User: The target is a LuxR family transcriptional regulator from Burkholderiales, possibly just one domain of it, and the binder is an 82-residue minibinder.

Target sequence: MDKEDSTVLDDNVESRAAFEQIAEFARELGFEHCCHGLRMPVPVTRPRTVFYTNYPPEWERLYRERGYLEIDPTVLHGMRSSSAIVWSDEFFSTVPEFWQTAQSYGLRYGWAQSRRDPEGIYSMLVLARSGPALDIEELRDKEERLSWLLGKSHFLAKQACSDPVINEKMPLLSGREVEVLRWSADGKSAAIIAALMNISERTVAFHINSVVQKLGVNNKTSAVARASMLGLLW

Starting binder: SLTEAYGEEFIRQVEANPEDQAELAEAGVSRAEAKEVFKEAVRELFEEIGGERPIARRTFKLLHQKALFKHIFDNAPWKRRR

Here is the predicted structure of the unmutated complex.
């Protein structure tokens, strides 16, 4: 499923209320438009993403219809970097039609930043307005409040989200299970793990099988990947 | 009585959740204040439905979220306390 399904969030009163509070904070900072996205770390091939915006509805429809999520430089930047960005003509220089259209809907001056927490939950906050321009003095004045809002938007959205990745209890991995998985992630064979941990290979296999069952996967490779993505190895 | 019992359950859940504790501490909200805000939300619900009666788990979760969000919103660094 490549499309975001905001219907789950439209039916989720908690998530809408969380977004409205985020948007209110954004307005107090001088940004009439706000977008908050939350992305689950698993499944790896098709991570679920949840978005809320107060953008003009026609822009939201156009954005979805034209597949802009795949090309939007703000989204692409946030996926690879946690540094804040400020919108400019140069930042959007590779997508001039997109940029001109967004500006026509009042999305002219903007700030965005992303974060990922230890559980692998990713979020992005985008604040935008039709004016005035967002200069260095305003950014310096507001940076602590923007940082605070980034952190609060992450917490509020997670608290309200109904996605199973957030709401289901993390499986409790034993200390031995975590240790076996960490060595496996470093590419150690069962024989070497057994030697490193001073246990039998049969005991290593037992721990691997236990983790496979606890994580609901089919093999060691998937167990290592899922545990790593969920932050269970640390 | 039922309102008080739900207030105690709310506090127990907050004390079991490190993130909730951190958010209330950052907001400068005492245990007693947090409990009273939550109990007021319960009272409002009971007034709407015409009496005290057991609250479904999902409804309790909504009230928990509402109370926590109120503290975060009211105590943002640039806002007056409400």
């Amino acid at each position: 499923m490549d499309k975001e399904d905001s219907t789950v969030l439209d039916d989720n009163v908690e998530s809408r209320a969380a977004f409205e509070q985020i948007a209110e904070f954004a307005r107090e900072l001088g940004f009439e438009h706000c977008c908050h996205g939350l992305r689950m770390p698993v499944p790896v091939t098709r991570p679920r993403t949840v978005f809320y915006t107060n953008y003009p509805p026609e822009w939201e429809r156009l954005y979805r219809e034209r597949g802009y999520l795949e090309i939007d430089p703000t989204v692409l930047h946030g996926m690879r970097s946690s540094s804040a960005i400020v919108w400019s003509d140069e930042f959007f220089s590779t997508v001039p039609e997109f940029w001109q259209t967004a500006q026509s809907y009042g999305l002219r001056y903007g700030w965005a930043q992303s974060r990922r927490d230890p559980e692998g939950i990713y979020s992005m906050l985008v604040l935008a307005r039709s004016g005035p321009a967002l200069d260095i003095e305003e950014l310096r004045d507001k940076e602590e409040r923007l940082s605070w809002l980034l952190g609060k938007s992450h917490f509020l959205a997670k608290q309200a989200c109904s996605d199973p990745v957030i709401n289901e209890k993390m499986p409790l991995l034993s200390g031995r299970e975590v240790e076996v998985l960490r060595w496996s992630a470093d590419g150690k064979s069962a024989a070497i793990i057994a030697a490193l941990m001073n246990i039998s290979e049969r005991t290593v296999a037992f721990h691997i099988n236990s983790v496979v069952q606890k994580l609901g996967v089919n093999n060691k490779t998937s167990a290592v990947a899922r545990a790593s993505m969920l932050g269970l190895l640390w | 009585s039922l309102t008080e019992a739900y207030g105690e359950e709310f506090i127990r859940q907050v004390e079991a959740n490190p993130e909730d504790q951190a958010e209330l501490a950052e907001a400068g909200v005492s245990r007693a204040e947090a409990k009273e805000v939550f109990k007021e939300a319960v009272r409002e619900l009971f007034e709407e439905i015409g009496g005290e009666r057991p609250i479904a788990r999902r409804t309790f979760k909504l009230l928990h979220q509402k109370a926590l969000f109120k503290h975060i919103f009211d105590n943002a660094p640039w806002k007056r306390r409400r």

What is the site like?

Advisor: It is mostly helical, formed by target residues in the stretches V13 to F25 and R145 to A160, along with D117 on a strand and E119 in a loop. It mixes hydrophobic and charged side chains. All structures here are computer models, and every effect on binding is predicted from them rather than measured. Each mutant is compared with the working design, meaning the best binder so far.

User: What happens with E23T, in the binder's second helix?

Advisor: The starting design has no reliable placement on the target, so E23 has no contacts to describe. Predicted affinity falls with the mutation. The threonine mutant cannot be placed reliably either, which leaves the loss unexplained.

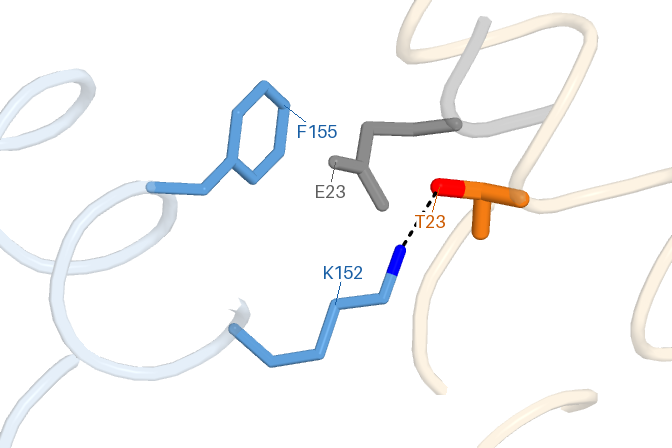
E23T near target K152 and F155, with the old side chain gray, the new one orange and target residues blue. Each close-up shows one of several predicted models, with close polar atoms joined by dashes; some don't hold up in repeat predictions, and the text doesn't count them.

User: And D20A, in the same helix?

Advisor: The partners of D20 are likewise unknown. Predicted affinity rises sharply, and this mutant becomes the working design. The binder now settles into a defined position, with A20 against target F155. Alanine probably suits that aromatic surface better than a carboxylate, which is costly to take out of water, and it also favors a helix.

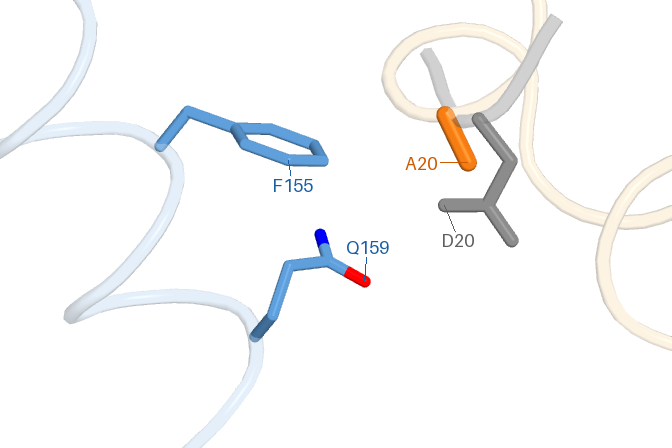
D20A with target F155 and Q159.

User: What about H71L, in the fourth helix?

Advisor: H71 makes no consistent contact with the target. The mutation is predicted to be helpful and is carried forward with D20A. L71 has no regular target partner either, so contacts do not explain the gain. Leucine may stabilize the binder's own helix or packing.

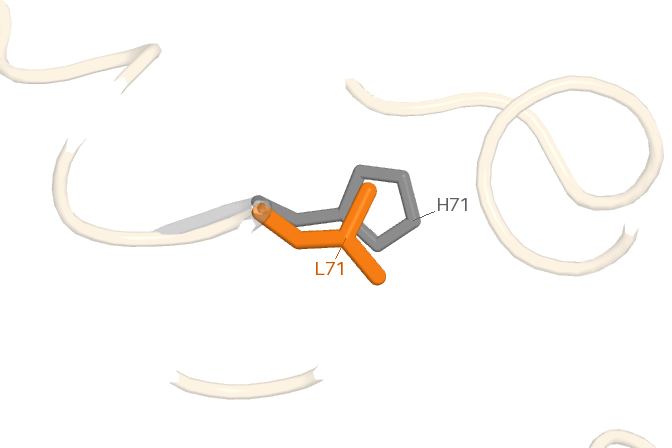
H71L, with no target residue near enough to draw.

User: How does F69Y compare?

Advisor: F69, also in the fourth helix, rests against target Q21 and L156. Predicted affinity is essentially unchanged, so phenylalanine stays. Y69 keeps the contact with Q21 but loses L156, while binder L68 picks up target Q159. The added hydroxyl seems to shift the packing without improving it.

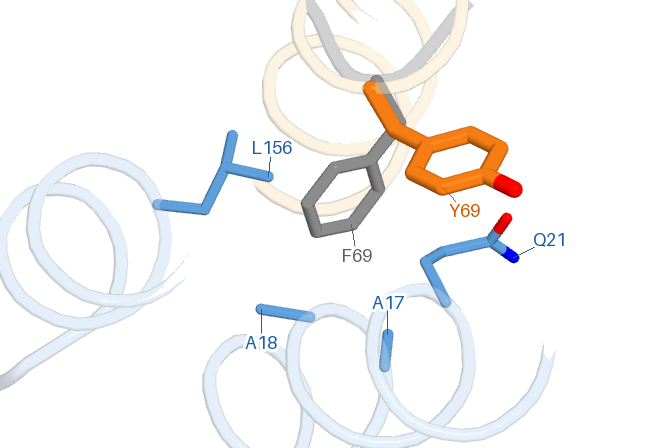
F69Y with target A17, A18, Q21 and L156.

User: What does E23K do?

Advisor: In the working design, E23 lies against target K152 and F155 and forms a salt bridge with that lysine. The mutation is predicted to be very harmful. The binder no longer finds a dependable position, plausibly because an attraction to K152 has become a repulsion.

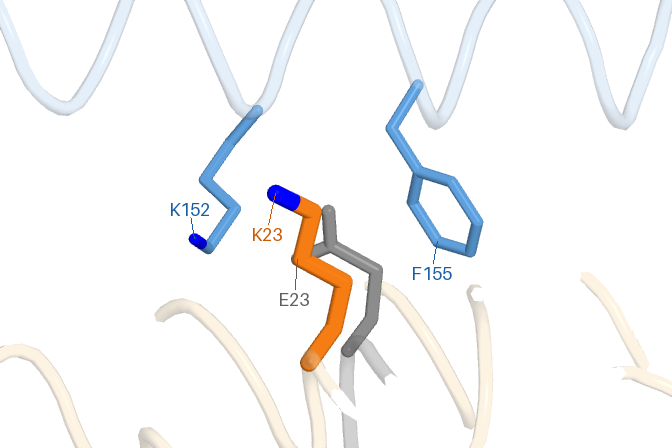
E23K with target K152 and F155.

User: And A76L, in the loop after the fourth helix?

Advisor: A76 sits against target W148. Predicted affinity falls steeply, and the mutant's placement becomes uncertain. A methyl group may be all that fits beside the tryptophan ring, in which case a larger hydrophobic side chain would push the surfaces apart.

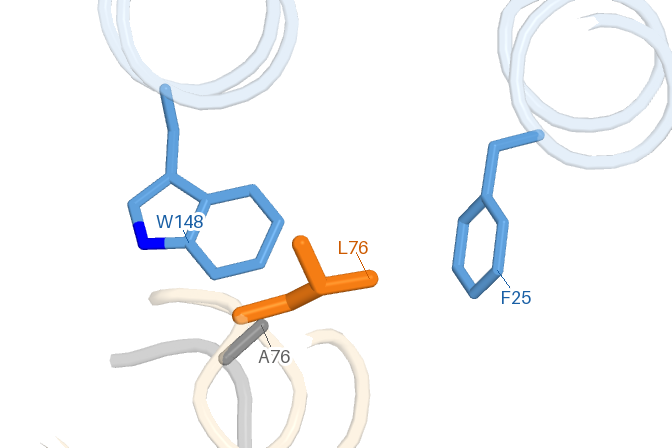
A76L with target F25 and W148.

User: What about W78L, in that same loop?

Advisor: W78 nestles against target F25, R145 and W148. With leucine there is a large fall in predicted affinity, and no trustworthy model of the complex emerges. Tryptophan's broad, flat ring suits both aromatic neighbors and arginine, and leucine probably cannot cover the same surface.

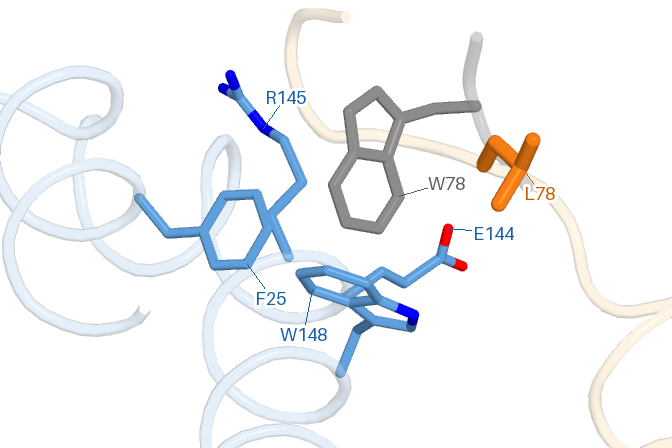
W78L with target F25, E144, R145 and W148.

User: How does L68P fare?

Advisor: L68, in the fourth helix, only grazes target L156. Proline is predicted to be severely harmful, and the binder loses its defined position. So light a contact is unlikely to account for that. Proline lacks the backbone hydrogen that a helix needs for hydrogen bonding, so it probably distorts this one.

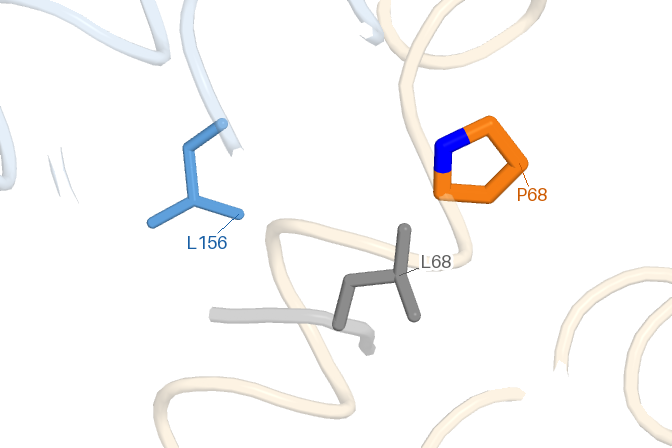
L68P laid onto the earlier design's pose, with target L156.

User: What happens with E23Y?

Advisor: It replaces the glutamate that touches target F155 and pairs with target K152. Predicted affinity falls a long way. Y23 still lies against both residues, but the salt bridge is gone, suggesting that packing alone is insufficient here. Binder E19 is also no longer close to the like charge of target E119, but any relief fails to compensate.

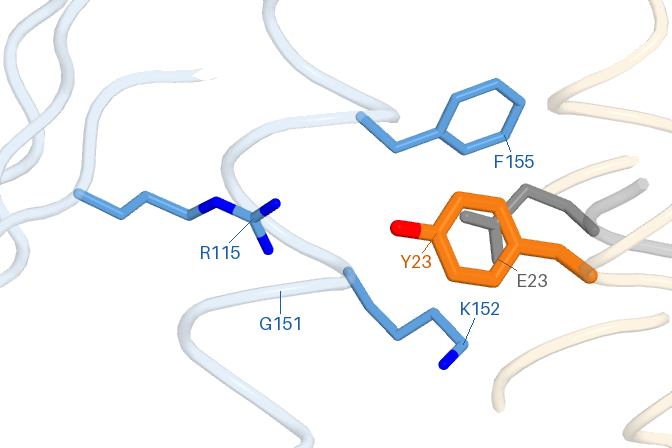
E23Y with target R115, G151, K152 and F155.

User: And E19K, in the second helix?

Advisor: E19 touches target F155 and forms a salt bridge with target K158, but sits near the target's acidic D117 and E119. Reversing its charge is predicted to be harmful. K19 keeps F155 and pairs with E119, yet now faces the like charge of K158. Binder A20 also loses target F155, while binder R58 gains target V13. The new pairing apparently does not repay what is lost.

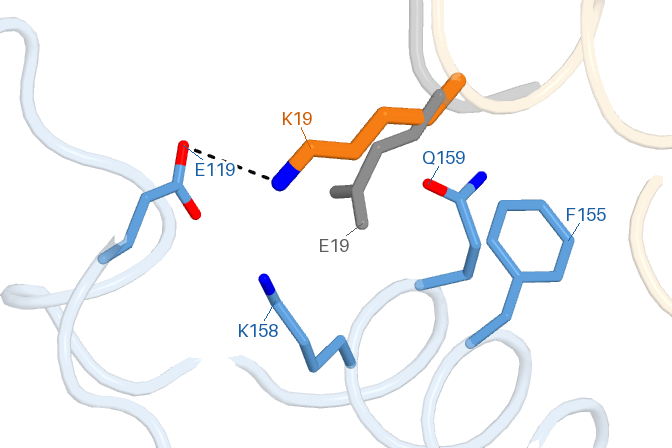
E19K with target E119, F155, K158 and Q159.

User: What does R81T do, in the binder's tail?

Advisor: R81 has no lasting contact with the target. The mutation is predicted to be harmless but brings no gain, and it is not kept. Threonine finds no stable partner either, consistent with a position outside the interface.

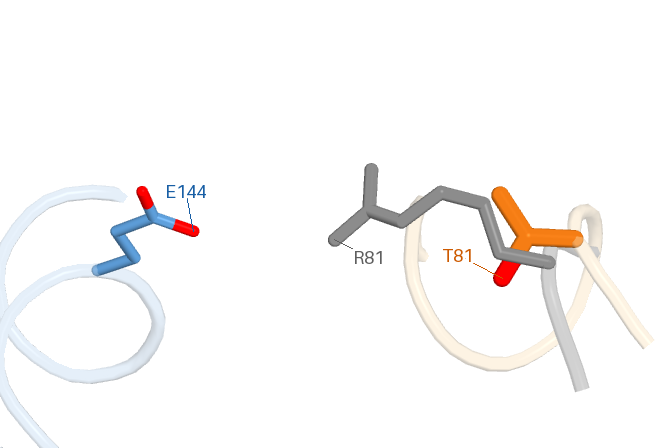
R81T with target E144.

User: How about F69M?

Advisor: The ring of F69 leans on target Q21 and L156. Predicted affinity rises greatly, and F69M joins D20A and H71L in the working design. M69 keeps both contacts and adds target A17 and A18. Elsewhere, binder Q65 gains a hydrogen bond to the backbone of target L156, binder L68 meets target Q159, and binder F73 meets target Q21. Removing a rigid ring, which tyrosine retains, may let the whole helix seat better.

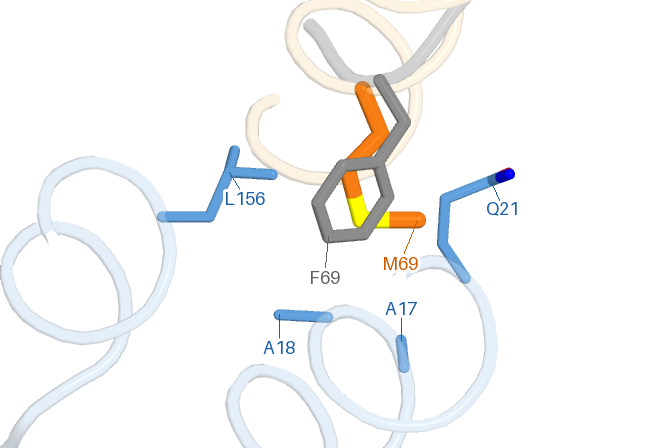
F69M with target A17, A18, Q21 and L156.

User: What about Q65V, one helical turn away?

Advisor: Q65 touches target E14 and makes that hydrogen bond to target L156. Predicted affinity holds about level, so glutamine stays. V65 gives up the hydrogen bond but contacts target E14, Q159 and A160. Binder K61 also reaches A160 and hydrogen bonds to the target backbone there and at C161. The gains and the loss may roughly cancel.

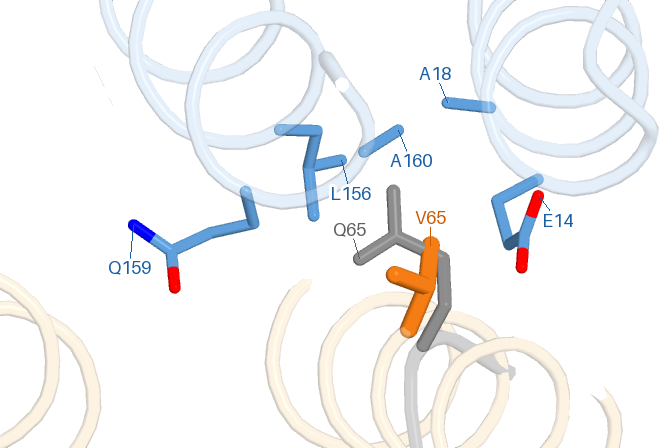
Q65V with target E14, A18, L156, Q159 and A160.

User: And M69A?

Advisor: M69 fits among target A17, A18, Q21 and L156. Alanine is predicted to be harmless, with no clear advantage, and methionine is retained. A69 touches only Q21 and L156, but its neighbors adjust: binder Q65, I72 and F73 gain target A18, L156 and I22, respectively. Binder L62 loses target E14, and the Q65 hydrogen bond disappears. Since alanine does about as well, methionine's advantage probably owes more to the absence of the ring than to its own extra contacts.

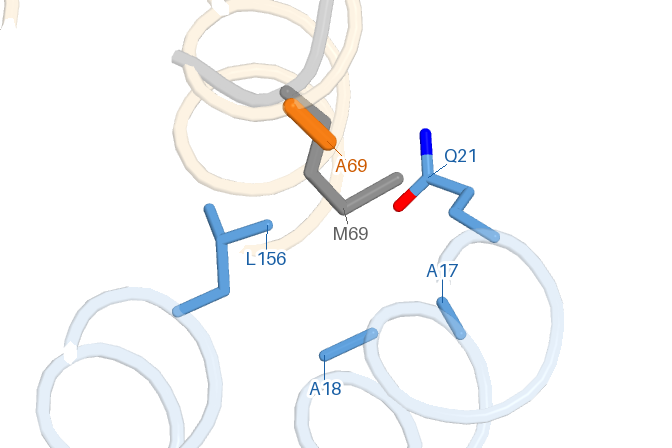
M69A with target A17, A18, Q21 and L156.

User: What happens with H64R?

Advisor: H64, in the fourth helix, just brushes target Q159. Predicted affinity hardly moves, and the working design stands. Arginine's contact with Q159 is equally faint. Binder Q65 gains a hydrogen bond to the backbone of target E14, and target L156 trades binder F73 for I72. Position 64 looks peripheral enough to accept either residue.

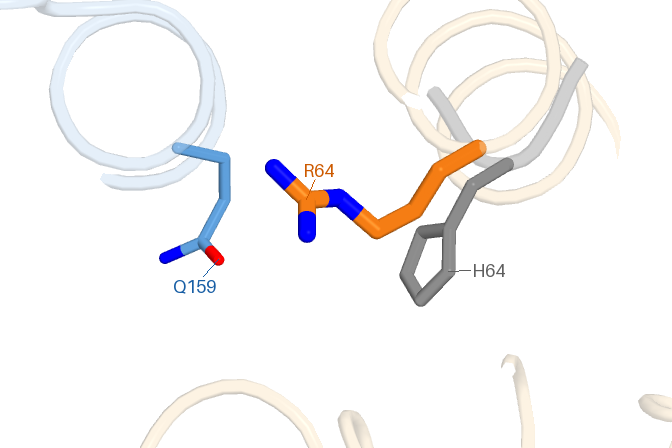
H64R with target Q159.

User: What about E23D?

Advisor: E23 rests on target K152 and F155, with a salt bridge to the lysine. Predicted affinity falls sharply, so glutamate stays. D23 keeps both contacts and the salt bridge, and binder E19 is no longer near the like charge of target E119, so the contacts do not account for the loss. Aspartate is one carbon shorter and may reach K152 only with poorer geometry. It is also less favorable in a helix.

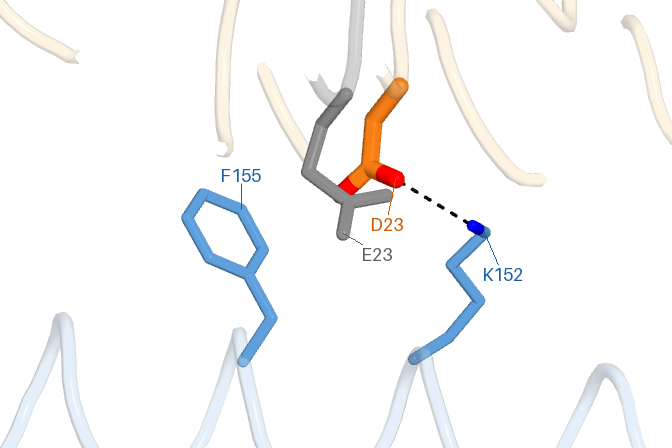
E23D with target K152 and F155.

User: How does R58K compare?

Advisor: R58, early in the fourth helix, makes only glancing contact with target E14. The swap is predicted to be neutral and is not adopted. Lysine keeps both the positive charge and the marginal contact, which probably explains why little changes.

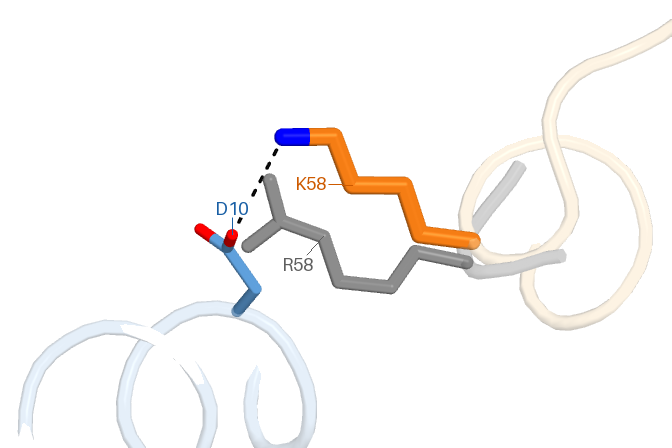
R58K with target D10.

User: And K61I?

Advisor: K61, in the fourth helix, lies alongside target E14. Predicted affinity falls heavily. I61 still touches E14, so the contacts alone do not explain it. Losing a positive charge beside an acidic residue may matter, as may putting a branched hydrophobic side chain in polar surroundings.

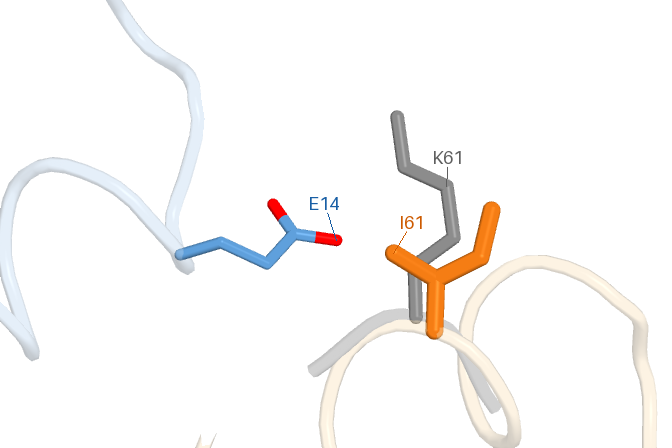
K61I with target E14.

User: Which design comes out best overall?

Advisor: The one carrying D20A, F69M and H71L. Its predicted affinity is far above that of the start, and its interface is modelled with confidence.

Final binder: SLTEAYGEEFIRQVEANPEAQAELAEAGVSRAEAKEVFKEAVRELFEEIGGERPIARRTFKLLHQKALMKLIFDNAPWKRRR

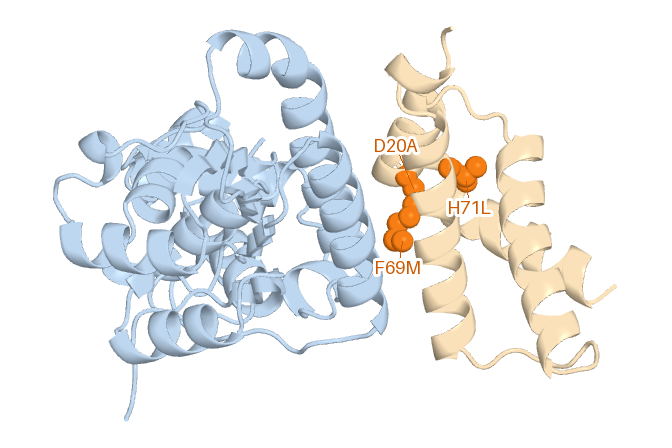
The whole final complex, with the target pale blue, the binder pale orange and the side chains that differ from the start as orange spheres.

User: What does this target want from a binder?

Advisor: The predictions favor a hydrophobic center supplied by the binder's fourth helix and the following loop. Binder L68, I72 and F73 together cover target F25, W148, L149, F155 and L156, while binder A76, P77 and W78 gather around target W148. Position 76 does better small and position 78 large and aromatic, with leucine suiting neither. At position 69, methionine or alanine is favored over an aromatic ring. Leucine is preferred to histidine at 71, despite having no regular target contact.

On the second helix, the predictions favor alanine at 20 against target F155, with glutamates around it: binder E19 pairs with target K158, and binder E23 and E26 with target K152. Position 23 appears to need both glutamate's charge and its length. The predictions also favor keeping lysine at 61, while positions 58, 64, 65 and 81 tolerate the replacements tried. They argue against reversing the charge at 19 or 23, placing aspartate at 20 or 23, or interrupting the fourth helix with proline.